Engineer: The target is a Phage-Barnase-EndoU-ColicinE5/D-RelE like nuclease 3 domain-containing protein from Candidatus Gottesmanbacteria, and the binder is a nanobody. Residues are numbered sequentially along each chain.
Target sequence: MILKVDDYQKIPVILSKNTWYKKLLDPIFGHPEVKPFLPEIKETIINPQYIFRSIRDPRSKLFITVIKTEKFASYFLVVVIKYVKDDDSTTGYISTVMINRKLPKYSTKLWERKILT
Starting nanobody sequence: QVQLQESGGGLVQAGGSLRLSCAASGSISDRDFFTWYRQAPGKQREWVATMLSENQISYASSVEGRFTLSRDNAKNTVYLQMNSLKPEDTAVYYCNLLKVVDDYWGQGTQVTVSS

This is the structural model for those sequences.
Amino acid sequence: MILKVDDYQKIPVILSKNTWYKKLLDPIFGHPEVKPFLPEIKETIINPQYIFRSIRDPRSKLFITVIKTEKFASYFLVVVIKYVKDDDSTTGYISTVMINRKLPKYSTKLWERKILT
Amino acid sequence: QVQLQESGGGLVQAGGSLRLSCAASGSISDRDFFTWYRQAPGKQREWVATMLSENQISYASSVEGRFTLSRDNAKNTVYLQMNSLKPEDTAVYYCNLLKVVDDYWGQGTQVTVSS
């Protein structure tokens, strides 16, 4: 288990070793650029700047924050969480993480945190 | 199954006020997203405001300072107080309750703001 943390809605969210090493950090088919941002992935789950509905999967949400890097001025760190409901509990699983230049164009917003207010 | 019923829409002059209500047939918890969206003719649906709890409320910049969300837990009802209304606020307003994986929509209520 790479990380387990309660999200903004107080639902436990898990990043598995398999997802991290075999999916996200895959140099060909993954998003290896996210490797240095594990602390920011955690903070994005706890206190997102944006939350969007996933257009692809109604059980998934996109948790988003702005990140700055030495090489990149400002980018969006996108954490995709799929929620699975059991009889008496709900758990979120990080299905992917990516760094994008723009907010999702076709996804419906659920939340936006104001930085200046 | 949760059912949502909007009410309080109507015709109002610019600068006026309306209060929309969204009554839910079941309990609303602090784990639920309660959202107002609006859709004007020929436009995409627009996010207006979301309540997670009485202390965790977010507004679109176009309505912040003019619109206020509140709720009455005893009635399972969320209110959208709309002040200083403008013609560009004219739309069908939809309430939405997202209970983690379960998604519920109202049928919408028309708000028309005349100049």
How does this starting design sit on the target?

Analyst: In the model, all three CDRs and part of the framework touch the target. In CDR1, F33 rests on the target's Q9, I51 and L110. In CDR2, the T50 side chain hydrogen-bonds to the backbone of target L110, and S58 does the same at target E112. In CDR3, V100 and V101 lie against target Y83, while D102 and D103 form salt bridges with target K85 and R53. Framework residues Y37 and W47 cover the target strand around K109 to E112. Both the structures and the effects I report are computed, the effects from a structure prediction model's own score for the interface; nothing here is measured. This design is the first reference.

Engineer: Does R31→G, in CDR1, strengthen the binding of the binder to the target?

Analyst: No, predicted binding stays about the same, so the reference is unchanged. R31 meets target Q9 through a backbone hydrogen bond, and G31 keeps it. The likely reason for the small effect is that the arginine side chain contributes little here.

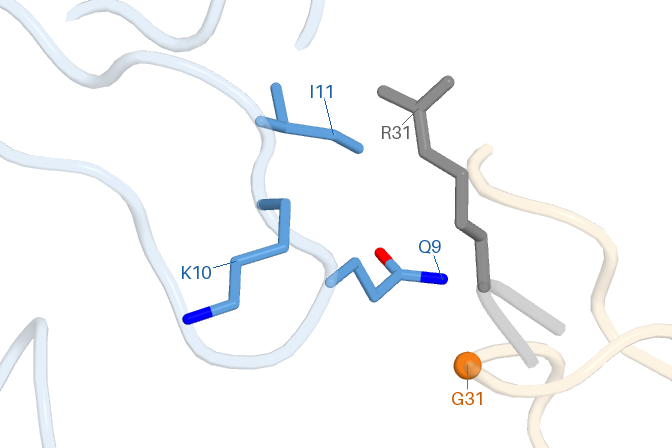
Close-up of R31→G, with the old side chain in gray, the new one in orange and target residues Q9, K10 and I11 in blue. The close-ups each come from a single predicted structure, whose polar contacts are dashed; the text goes by what most predictions agree on, which may be fewer bonds.

Engineer: I'm planning to introduce T50→F in CDR2. What happens to binding?

Analyst: Predicted binding drops sharply, and the reference stays. T50 touches target L110 and W111, and its side chain hydrogen-bonds to the L110 backbone. The model finds no dependable placement for the F50 candidate, so there are no new contacts to read. Phenylalanine is much larger and has no hydroxyl, which probably makes it unsuitable at this spot.

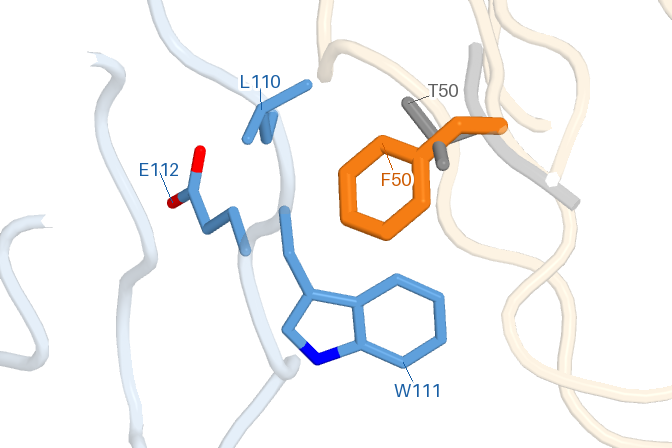
Close-up of T50→F laid onto the earlier design's pose, with target residues L110, W111 and E112.

Engineer: Does Q56→I + I57→M, also in CDR2, hurt the binder's binding?

Analyst: Yes, the candidate is predicted to bind less well, and the reference is kept. Q56 only grazes target Y8 and W111; I56 settles on W111 but no longer reaches Y8. Residue 57 stays at the margin of W111 either way. These contacts don't clearly explain the loss, and the pair can't be separated.

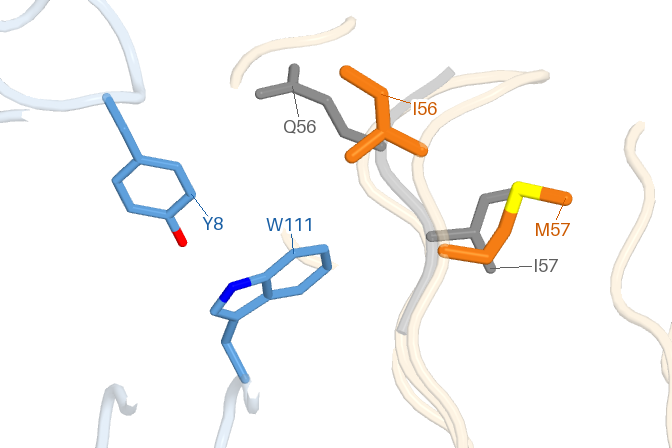
Close-up of Q56→I + I57→M, with target residues Y8 and W111.

Engineer: What's the binding outcome of S58→P, near the end of CDR2?

Analyst: A large predicted reduction, so the reference stands. S58 lies against target W111, and its side chain hydrogen-bonds to the backbone of target E112. With P58 the model no longer settles on a pose. Proline has no hydroxyl to make that bond and is also rigid, so it is plausibly a poor substitute here.

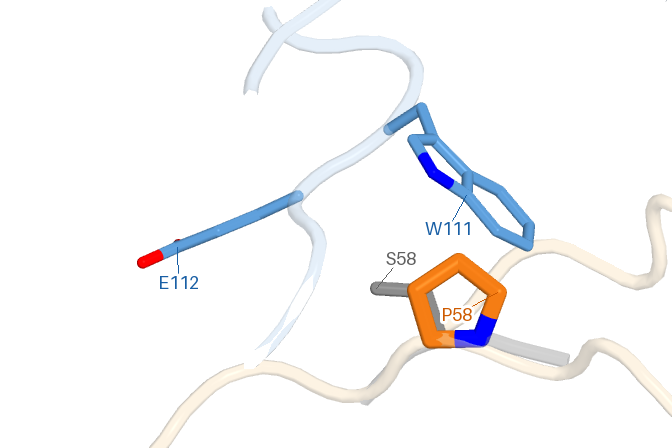
Close-up of S58→P laid onto the earlier design's pose, with target residues W111 and E112.

Engineer: Is the V100→Y variant, in CDR3, worth synthesizing if my goal is tighter binding?

Analyst: No, it probably binds worse by this prediction, and the reference is retained. V100 touches target I11 and Y83 and has a backbone hydrogen bond to target K61. Y100 keeps only the I11 contact. The larger tyrosine side chain seems not to fit the space valine fills.

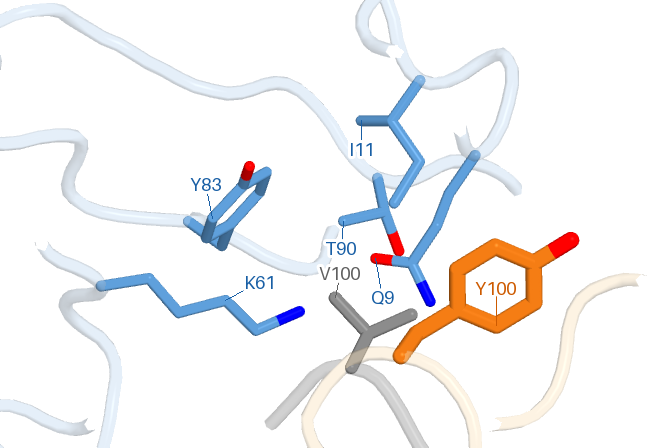
Close-up of V100→Y, with target residues Q9, I11, K61, Y83 and T90.

Engineer: Does Y59→W, at the edge of CDR2, strengthen the binding?

Analyst: No, predicted binding is about the same, and the reference doesn't change. Y59 has only a glancing contact with target K114, and so does W59. Swapping one aromatic ring for another at the margin of the interface probably matters little.

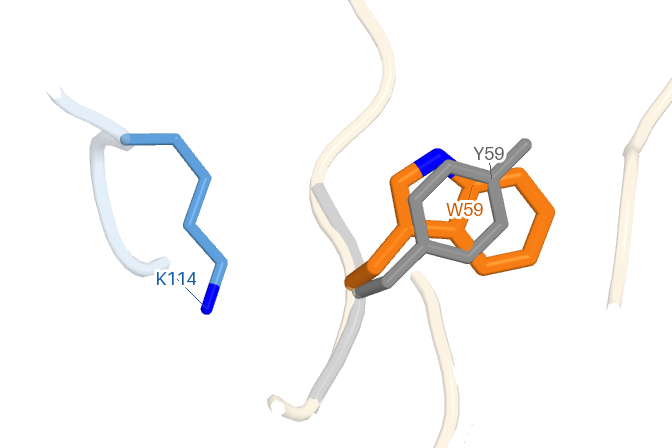
Close-up of Y59→W, with target residue K114.

Engineer: I'm planning to introduce F33→I + L52→G, one replacement in CDR1 and one in CDR2. What happens to binding?

Analyst: Predicted binding falls sharply, so the reference is kept. F33 covers target Q9, I51 and L110, whereas I33 covers Y8 and Q9 only. L52 rests on target Y8 and Q9, whereas G52 just grazes W111. The probable cause is lost hydrophobic cover, but the pair doesn't show which replacement is responsible.

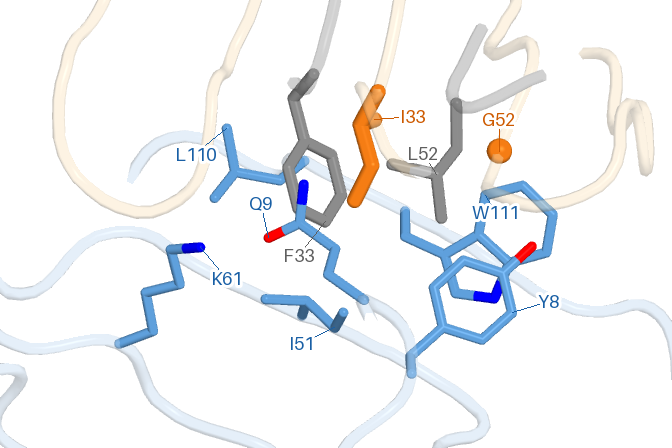
Close-up of F33→I + L52→G, with target residues Y8, Q9, I51, K61, L110 and W111.

Engineer: Does L98→D, in CDR3, hurt the binder's binding?

Analyst: No, it is predicted to help, and this candidate becomes the new reference. L98 touches only target L110. D98 keeps that contact, adds a hydrogen bond to target Q9, and forms salt bridges with target R53 and K61. A negative charge between two positive ones is the likely source of the gain. It outweighs some losses, including N96's hydrogen bond to R53 and V100's backbone bond to K61.

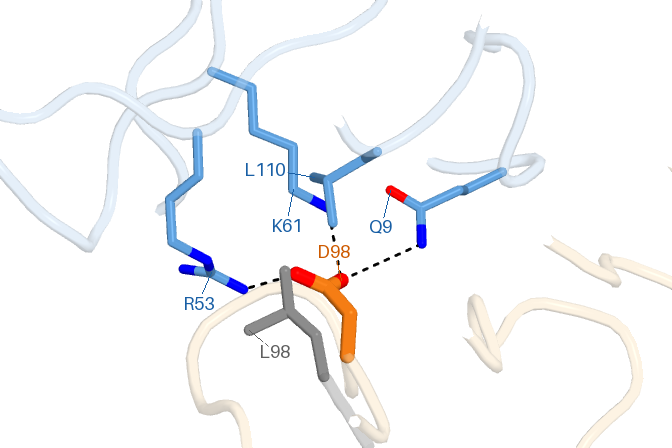
Close-up of L98→D, with target residues Q9, R53, K61 and L110.

Engineer: With D98 in the reference, what's the binding outcome of D103→Y, further along CDR3?

Analyst: No meaningful shift is predicted, and the D98 reference stays. D103 forms a salt bridge with target R53. Y103 loses it but still lies on R53, and it also touches target P58 and hydrogen-bonds to that residue's backbone. The new contacts may roughly offset the lost charge pairing.

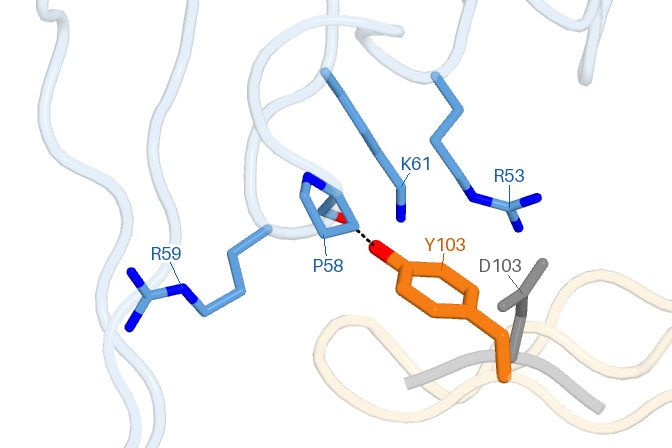
Close-up of D103→Y, with target residues R53, P58, R59 and K61.

Engineer: Is the V100→E + V101→S variant worth synthesizing if my goal is tighter binding?

Analyst: No, it is predicted to bind far worse, and the reference is unchanged. V100 rests on target I11 and Y83; E100 gives up both for a salt bridge with target K85. V101 touches Y83 and K85, and S101 keeps only Y83. Polar side chains probably can't replace the hydrophobic contact in this part of CDR3, though the two effects can't be told apart.

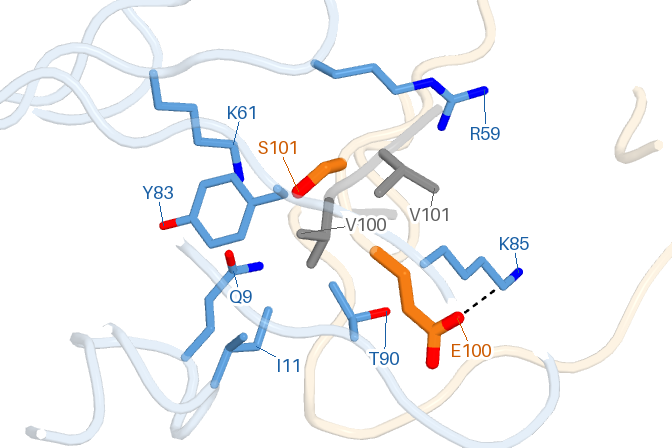
Close-up of V100→E + V101→S, with target residues Q9, I11, R59, K61, Y83, K85 and T90.

Engineer: Does E54→F + Q56→E, in CDR2, strengthen the binding?

Analyst: No, predicted binding stays about the same, and the reference is kept. Residue 54 has no steady contact with the target as either glutamate or phenylalanine. Q56 hydrogen-bonds to target Y8 in this reference, and E56 does too. With the contacts so similar, a flat result is unsurprising.

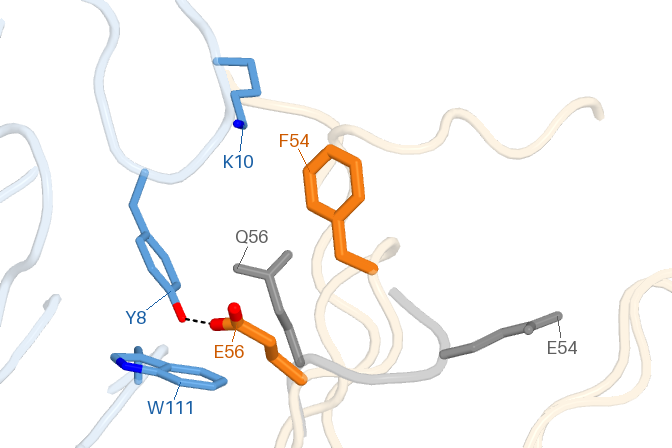
Close-up of E54→F + Q56→E, with target residues Y8, K10 and W111.

Engineer: I'm planning to introduce F33→D + D98→Q. What happens to binding?

Analyst: Predicted binding decreases by a large margin, and the reference stands. F33 lies across target Y8, Q9, I51, L110 and W111, and D98 holds its salt bridges to target R53 and K61. The model gives no reliable pose for the candidate. Losing a large hydrophobic ring and a negative charge together is a likely reason, but their shares are unknown.

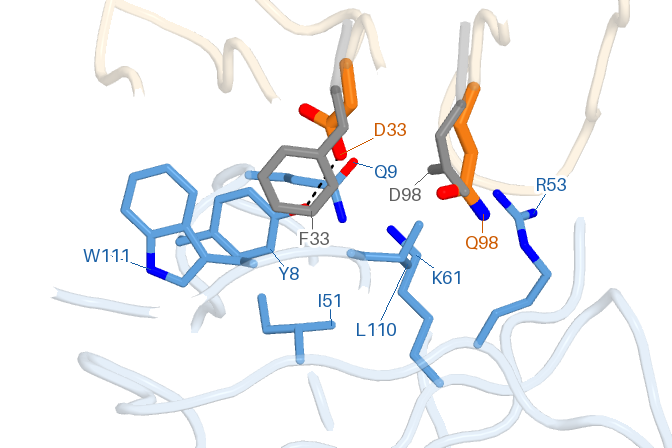
Close-up of F33→D + D98→Q, with target residues Y8, Q9, I51, R53, K61, L110 and W111.

Engineer: Does T35→S + T50→V hurt the binder's binding?

Analyst: Yes, the predicted loss is large, so the reference remains. T35, in CDR1, only brushes target L110. T50 hydrogen-bonds through its side chain to the L110 backbone, and valine, though similar in size, has no hydroxyl to do so. That is the likelier cause, but the candidate has no trustworthy pose and T35→S was not tested alone.

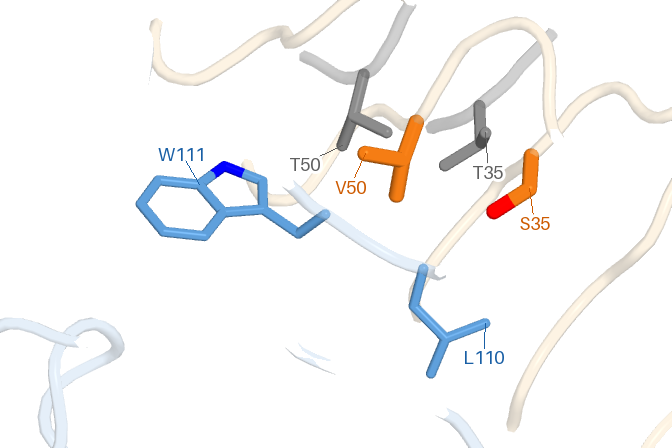
Close-up of T35→S + T50→V, with target residues L110 and W111.

Engineer: What's the binding outcome of V101→D + D102→E, in CDR3?

Analyst: A large predicted reduction, and the reference is retained. V101 touches target Y83 and K85. D101 gains a salt bridge with K85 but loses Y83. D102 and E102 both sit at the margin, near target R53. The new charge pairing apparently doesn't make up for lost hydrophobic contact, although D102→E may also play a part.

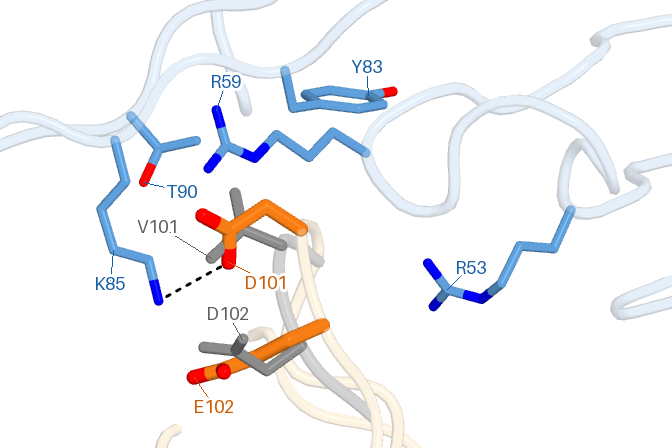
Close-up of V101→D + D102→E, with target residues R53, R59, Y83, K85 and T90.

Engineer: Is the L52→G + V101→I variant worth synthesizing if my goal is tighter binding?

Analyst: Yes, likely worth it: predicted binding improves, and this candidate becomes the reference. I101 keeps V101's contacts with target Y83 and K85 and adds R59, V84 and T90. L52 touches target Y8, while G52 has no steady contact. The larger aliphatic side chain at 101 is the probable source of the gain, but the replacements were made together.

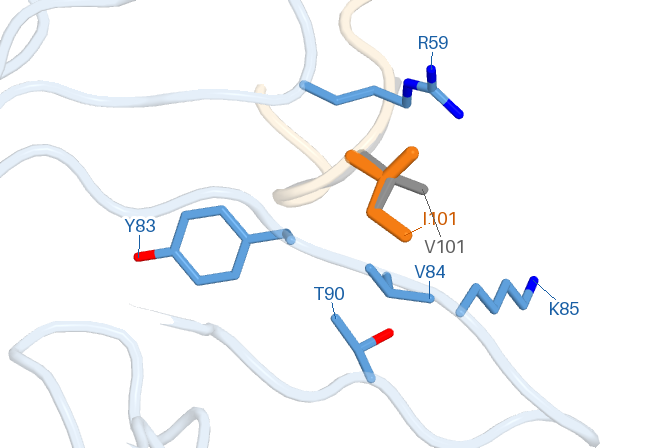
Close-up of V101→I, with target residues R59, Y83, V84, K85 and T90.

Engineer: Against that new reference, does Q56→E + D103→Q strengthen the binding?

Analyst: No, predicted binding stays about the same, and the reference carries on with Q56 and D103. E56 gains a salt bridge with target R113, while Q103 loses the one D103 makes with target R53 but still touches that residue. One charge pairing gained and one lost may balance out.

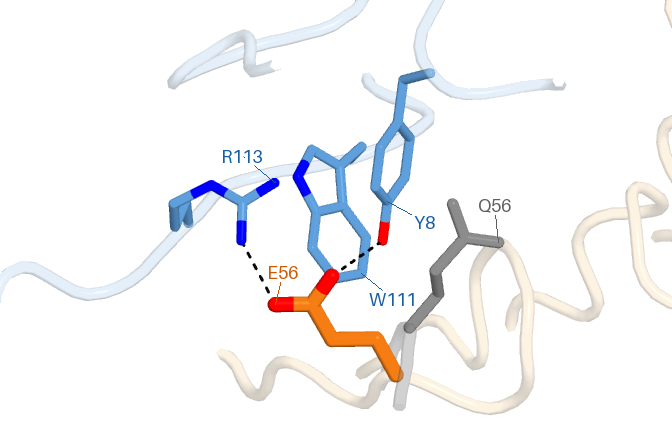
Close-up of Q56→E, with target residues Y8, W111 and R113.

Engineer: Which design stands at the end?

Analyst: The one carrying L52→G, L98→D and V101→I, which is predicted to bind better than the starting design.
Final nanobody sequence: QVQLQESGGGLVQAGGSLRLSCAASGSISDRDFFTWYRQAPGKQREWVATMGSENQISYASSVEGRFTLSRDNAKNTVYLQMNSLKPEDTAVYYCNLDKVIDDYWGQGTQVTVSS

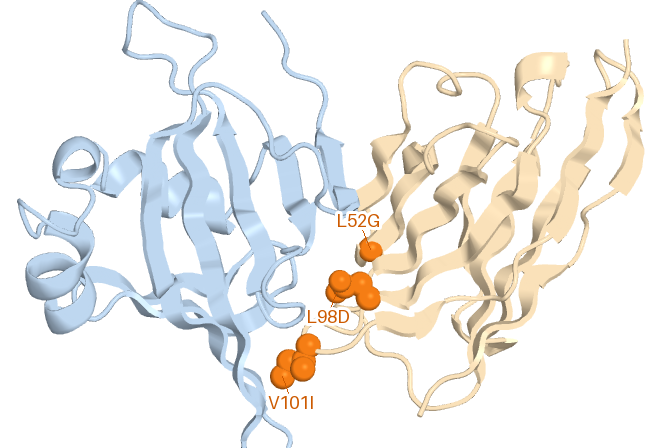
The whole final complex, with the target in pale blue, the binder in pale orange and the side chains that differ from the start as orange spheres.

Engineer: So what does this target want from a binder?

Analyst: The predictions favor hydrophobic side chains at 100 and 101 in CDR3, facing target I11 and Y83. Valine is preferred to tyrosine at 100, and isoleucine looks best at 101. Polar or charged replacements there came with large predicted losses, even when they paired with target K85.

At 98, an acid suits target R53 and K61; this is the clearest single gain. In CDR2, the predictions favor keeping T50 and S58, whose side chains hydrogen-bond to the target's backbone. Avoid phenylalanine at 50 and proline at 58; valine at 50 also looks poor, though it was tested only alongside T35→S. Keeping F33 in CDR1 seems wise, but both of its replacements came paired with another.

Other positions look more forgiving. R31→G and Y59→W change little, as does D103→Y. Position 56 accepts glutamine or glutamate, while isoleucine there came with a loss shared with I57→M. Glycine at 52 is acceptable alongside I101. Whether any of these designs truly binds remains to be tested.